A tryptophan in a surface loop lies at the heart of this site on a glutaredoxin family protein from Candidatus Endolissoclinum faulkneri. A second tryptophan sits on a neighboring helix, and a 92-residue minibinder is modelled against both.

Target sequence: MEVNMTEIVFYHLTSVTVNKALSRLLGKTLAAGERAVVLLASPQKVQALDYHLWVYDEKSWLPHGAQQYDKANLQPIWLTHRNENPNGARFLFLVERQKAFEFTSFKRVFDLFDGDNYNSIAAARVRWKLARDAGHALTCWRQKNGGSWAKIA

Starting binder: MSESIEKLKEELKKLLKEFNGSDVSDEEIEENLEEIIEIIKSFNEDDSEDKEKKAYKILHKLIIIKNPEDYAKYSKFFIRGKRLIRRALKKQ

The predicted pose of the binder on its target:
């Protein structure tokens, strides 16, 4: 019997752009044989990440779709600003406090937040408390000055 | 730069033959490779990133994985093709 307890992993970003963090985490997602949805705040942010993943990540291939003609059901990574799961992903990436309408259908949620912004940190603590009180398994990683990750909860 | 471009097209054809997983017809392969070639021919510094992205998206269409869970297994073909395209752009 599957427990409806989504694992939520918080990423406290300090010295690396969200695009670089996403690129690494999405690479690990594909290596695990999983699919992902990345939920961004706006179409403009979708376009910017789409560009980054195609051009600036030169040592890896992160196949993805973002546009209606990209045959979503064939894409291992789907970039969107809408609350949707057209590629059947089990991993959800929430960028800059994006809420999924029904995130409990995902196996794992990655909550990426700005660790240099007090309001962002405070909001993430609220999301953490709510998820803990709901019984979700929680992990938090903080980026250290050298770019490595330290587990802080 | 016709020698570099002709070499690129031949190397991409060889890569796609090794991939051996595409349902794309020979005619569609040729059409898409010619489109990549035209992008390389029109390359300039002002729009180089847009053209580079466009070429990679065309290559992605030619390396279609029927079973999406296998993307990690087949990523090497795309990475090799991406490198070939970048090398051709560098020789411009």

The binder's third helix lies along target Y51 and W54, while its fourth covers the loop holding W61 and P63. Every structure and outcome here comes from a computer model and remains untested by experiment. Each variant is compared with the parent sequence, the best design up to that point, and replacements are always in the binder.

## Serine and lysine in helix 4

What does P68S/Y71K do? It is predicted to impair binding severely. In the parent, P68 rests against target R35, and Y71 covers target W61, P63 and P76. The variant has no reliable docked position, so its contacts cannot be read. Losing two rings may remove too much nonpolar surface, and the parent stays.

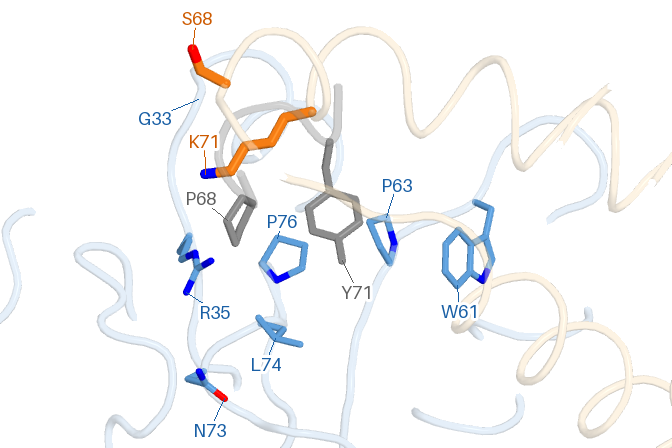
P68S/Y71K near target R35, W61, P63 and P76, with old side chains in gray, new ones in orange and target residues in blue. Throughout, dashed lines are the polar contacts of just the one model drawn; the text counts only contacts that most of the models share.

## Alanine at 53

How does K53A, in helix 3, fare? The modelled interaction gets stronger. The lysine formed a salt bridge with target D50 and lay against W54. Alanine settles against target Y51, while binder K57 takes over the bridge. One positive charge seems enough for that aspartate, and K53A is carried forward.

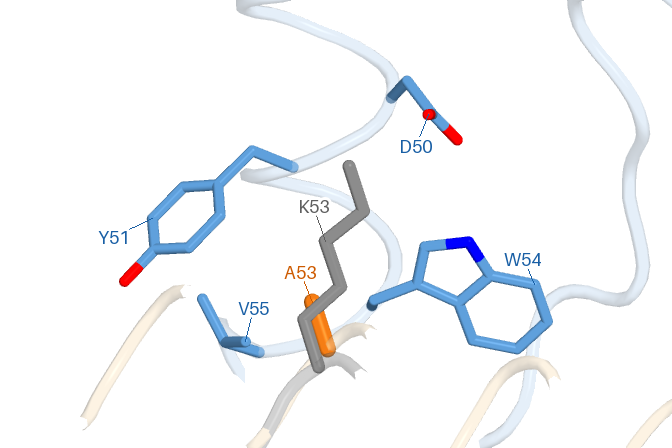
K53A beside target D50, Y51 and W54.

## Arginine at 57

What about K57R, one turn along? This variant is predicted to bind more tightly and becomes the parent. Both side chains pair with target D50 and touch W54, so the contacts alone do not explain the gain. Arginine's flat, charged tip may fit better between a carboxylate and an aromatic ring.

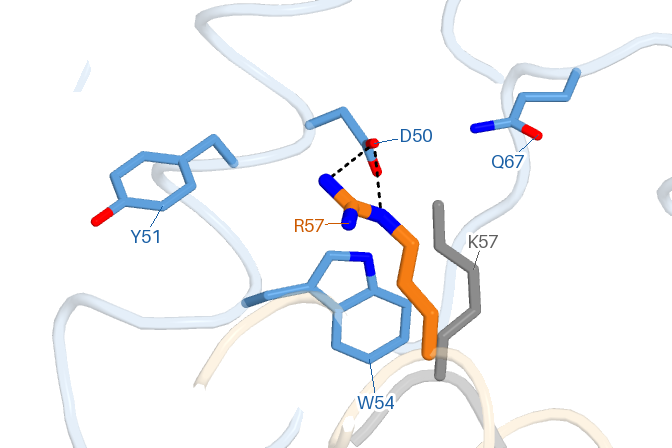
K57R with target D50 and W54.

## Phenylalanine and glutamate

What happens with I64F/Y71E? It is expected to be a much weaker binder and is dropped. In the loop between helices 3 and 4, position 64 leaves target L74 for W61, P63 and P76. Glutamate at 71 keeps target L30 and picks up P76, but loses W61 and P63. Binder H60 also loses a hydrogen bond to the target backbone. A charge on this nonpolar patch is plausibly costly, though either replacement could be responsible.

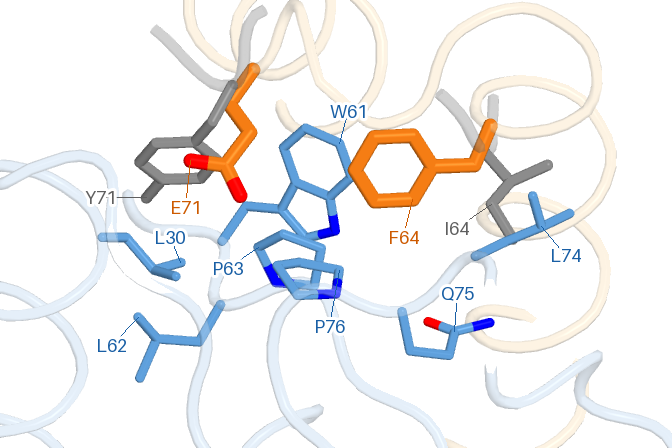
I64F/Y71E among target L30, W61, P63 and P76.

## Tyrosine and leucine

How does A53Y/F78L compare? Predicted binding is about the same, so the parent stands. Tyrosine keeps alanine's contacts with target Y51 and W54 and adds a hydrogen bond to D50. In helix 4, leucine touches target W54 and W61 just as phenylalanine did. The binder shifts, however, and loses the R57 salt bridge and E49's hold on target Y51, so gains and losses may cancel.

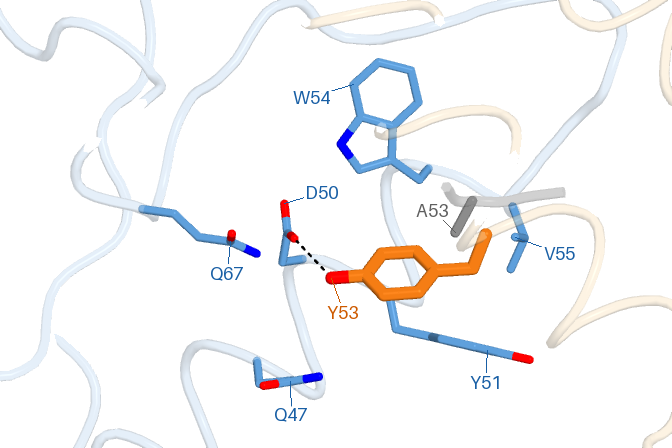
A53Y next to target D50, Y51 and W54.

## Valine and arginine

What is the effect of I65V/K82R? The pair is computed to be unfavorable and is set aside. Loop position 65 only grazes the target with either side chain. In helix 4, arginine keeps K82's hydrogen bonds to the backbone of target W54, D57 and S60 and adds one to E58, while binder I79 loses target K59. These contacts offer no clear reason for the decline.

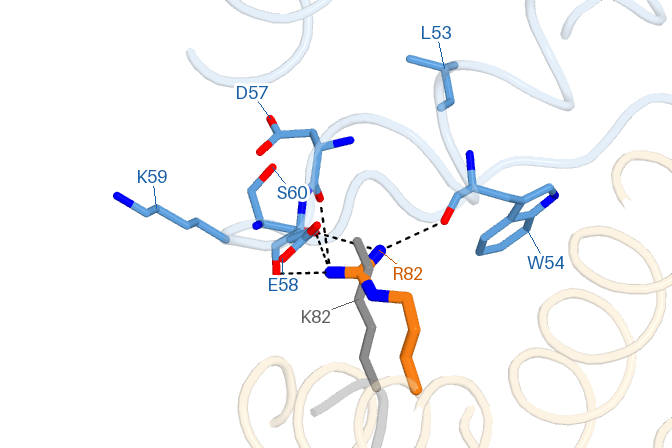
K82R with target W54, D57, E58 and S60.

## Glutamine and leucine

Where does H60Q/P68L lead? It is predicted to improve binding, and both replacements are kept. In helix 3, glutamine preserves histidine's packing on target W54, W61 and P63 and its hydrogen bonds to Q75 and the H64 backbone, then adds another to W61. Leucine trades proline's contact with target R35 for L30, G33, E34 and P76. Either the extra bond or the broader packing could outweigh the contacts lost at binder S75 and K82.

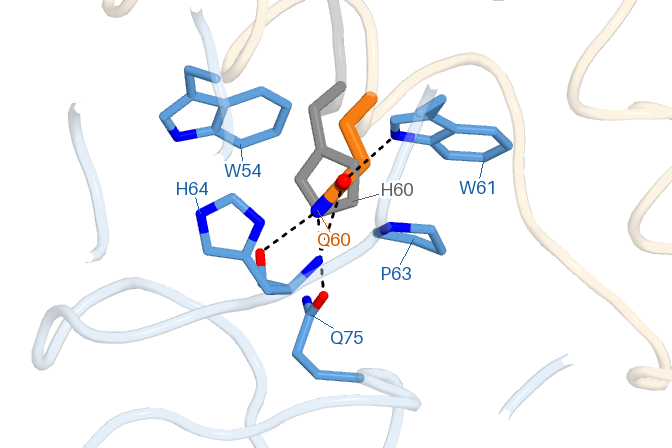
H60Q among target W54, W61, P63, H64 and Q75.

## Lysine at 74

What does Y74K do in helix 4? The modelled interaction gets far weaker, and the tyrosine stays. It only brushed target W61, which lysine contacts more fully. But the binder moves, with E49 losing its hydrogen bond to target Y51, I65 losing W61 and L68 losing L30. The tyrosine may help hold the binder's own shape.

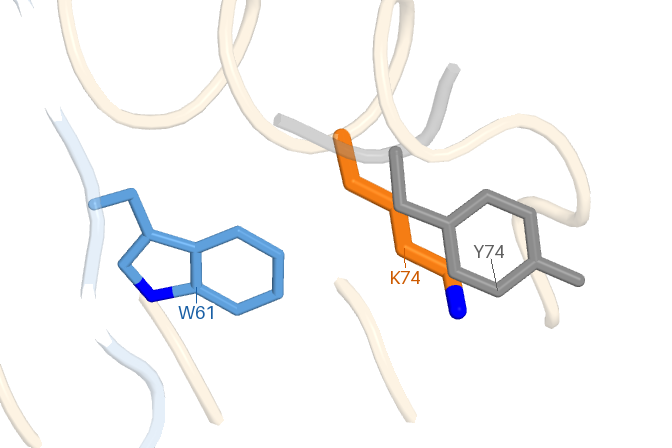
Y74K beside target W61.

## Lysine and methionine

How does R57K/S75M perform? Predicted binding is essentially unchanged, and the variant is not adopted. Lysine retains the bridge to target D50 and the contact with W54. In helix 4, methionine lies against target W61, which serine hardly reached, while binder E49 loses its packing on Y51. Since arginine was favored earlier, methionine may be offsetting its removal.

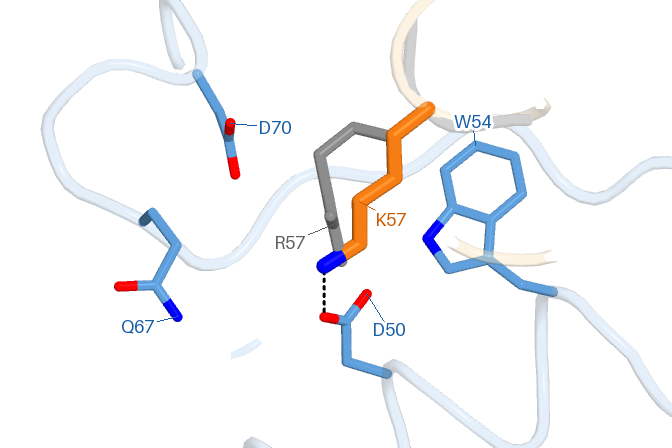
R57K with target D50 and W54.

## Two nonpolar side chains in helix 3

What comes of R57F/Q60M? It is predicted to bind far more weakly and is discarded. Phenylalanine touches target W54 and Y69 but cannot form the salt bridge to D50. Methionine keeps target W54 and W61, yet loses P63 and all of glutamine's hydrogen bonds. Nonpolar contact appears a poor substitute for these polar links, although the two losses cannot be weighed separately.

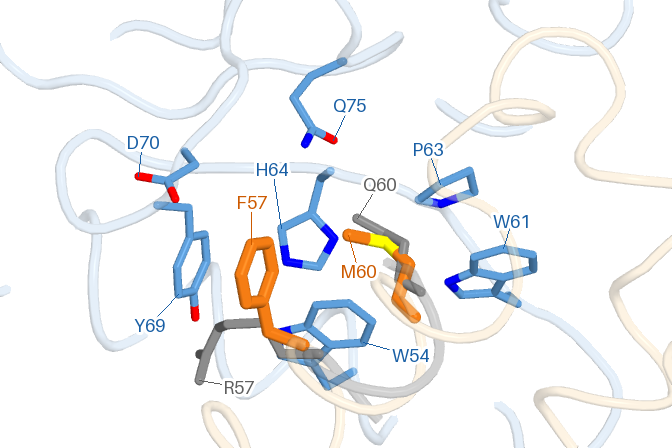
R57F/Q60M near target W54, W61, P63, Y69 and Q75.

## Isoleucine at 50

Does D50I, in the binder's third helix, matter? It is computed to be roughly neutral, so the aspartate remains. Isoleucine lies against target Y51, which aspartate scarcely touched. Extra packing at this edge of the site seems to be worth little.

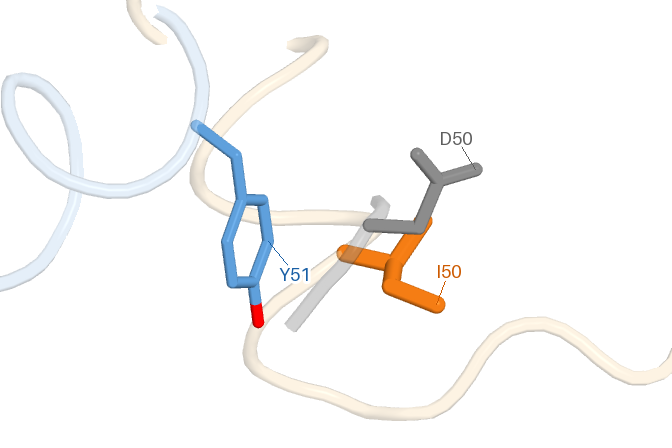
D50I beside target Y51.

## Aspartate and glutamine

What about E49D/F78Q? The variant is expected to be a much weaker binder and is rejected. In helix 3, aspartate retains glutamate's hydrogen bond and packing with target Y51. Glutamine at 78 keeps target W61 but loses W54, and binder A53, I63 and L68 each shed a contact. A polar group between two tryptophans is the likelier cause, though it is not tested alone.

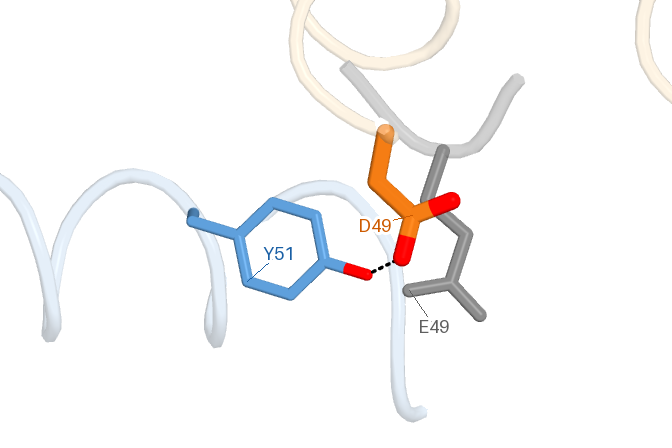
E49D beside target Y51.

## Shorter side chains in helix 4

How does F78A/R86Q fare? It is predicted to impair binding, and the parent is retained. Alanine reaches target W61 but not W54, and glutamine gives up R86's salt bridge to target E58. Binder Q60 also loses its hydrogen bond to W61. Both replacements may contribute, and the result fits a need for nonpolar bulk at 78, which leucine could still supply.

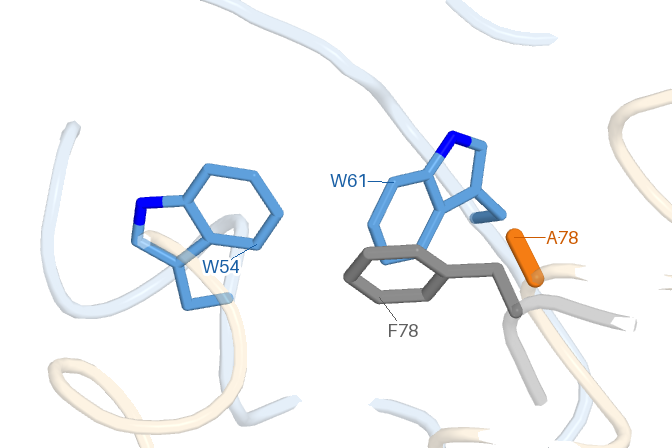
F78A with target W54 and W61.

## Isoleucine and valine

What does L68I/S75V bring? The modelled interaction gets weaker, and neither replacement is kept. Valine gains packing on target W61, but isoleucine holds only G33 from leucine's patch, losing L30, E34 and P76. Binder E49 also loses its hydrogen bond to target Y51. Both new side chains branch close to the backbone, which may limit their reach and suit the helix poorly.

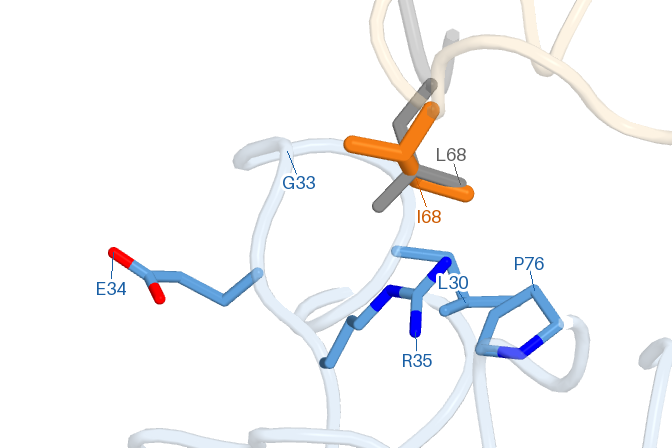
L68I near target L30, G33, E34 and P76.

## Lysine and valine

What happens with E49K/I65V? This variant is predicted to bind more tightly and becomes the parent. Lysine gives up the hydrogen bond to target Y51 but lies along both Y51 and V55. Valine keeps target W61 and loses P63. I65V also appeared in an unfavorable pair, which hints that lysine supplies the gain, though neither replacement is isolated.

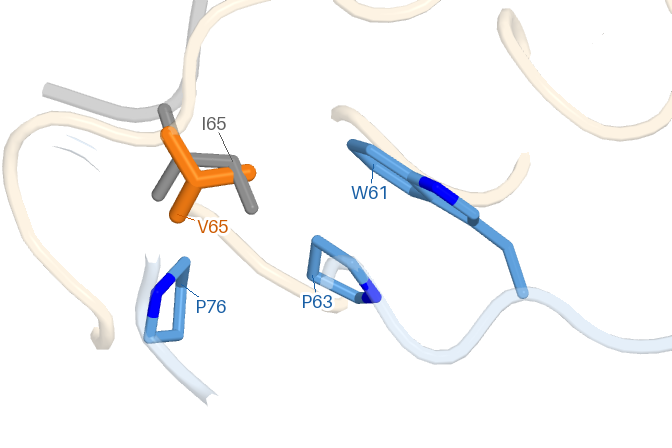
I65V near target W61 and P63.

## Valine at 60

What does Q60V do? It is computed to be strongly unfavorable, so glutamine stays. Valine still touches target W54 and W61, but loses P63 and the hydrogen bonds to W61, Q75 and the H64 backbone. Binder I63 and V65 also come away from target W61. As the methionine variant suggested, this position seems to need a polar tip with enough reach.

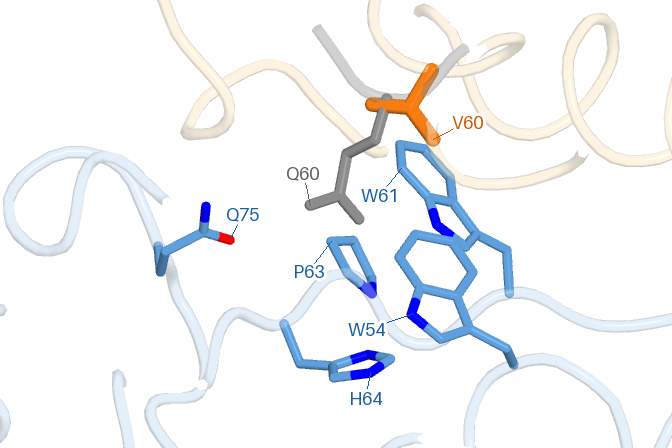
Q60V among target W54, W61, P63, H64 and Q75.

## What the target wants

The best design carries E49K/K53A/K57R/H60Q/I65V/P68L. It is predicted to bind far more tightly than the starting binder, with a confidently modelled interface.

Final binder: MSESIEKLKEELKKLLKEFNGSDVSDEEIEENLEEIIEIIKSFNEDDSKDKEAKAYRILQKLIIVKNLEDYAKYSKFFIRGKRLIRRALKKQ

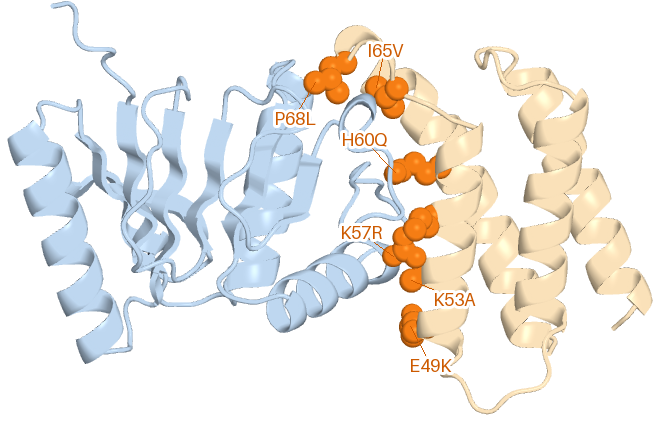
The final complex, with the target in pale blue, the binder in pale orange and side chains that differ from the start as orange spheres.

The predictions favor covering target W54 and W61 while satisfying the polar groups around them. In the binder, that means a large nonpolar residue at 78, tyrosine at 71 over target L30 and P63, and leucine at 68 reaching toward target P76. Glutamine at 60 supplies the central hydrogen bonds. Arginine at 57 pairs with target D50, with alanine sufficient at 53. At the edges, the favored design has K49 along target Y51 and V55, K82 bonding to the loop backbone and R86 pairing with target E58.

The predictions argue against a nonpolar residue at binder position 60 and lysine at 74. Less directly, since the evidence comes from paired replacements, they also disfavor a charge at 71, a small or polar residue at 78, and removing the positive charge at 57.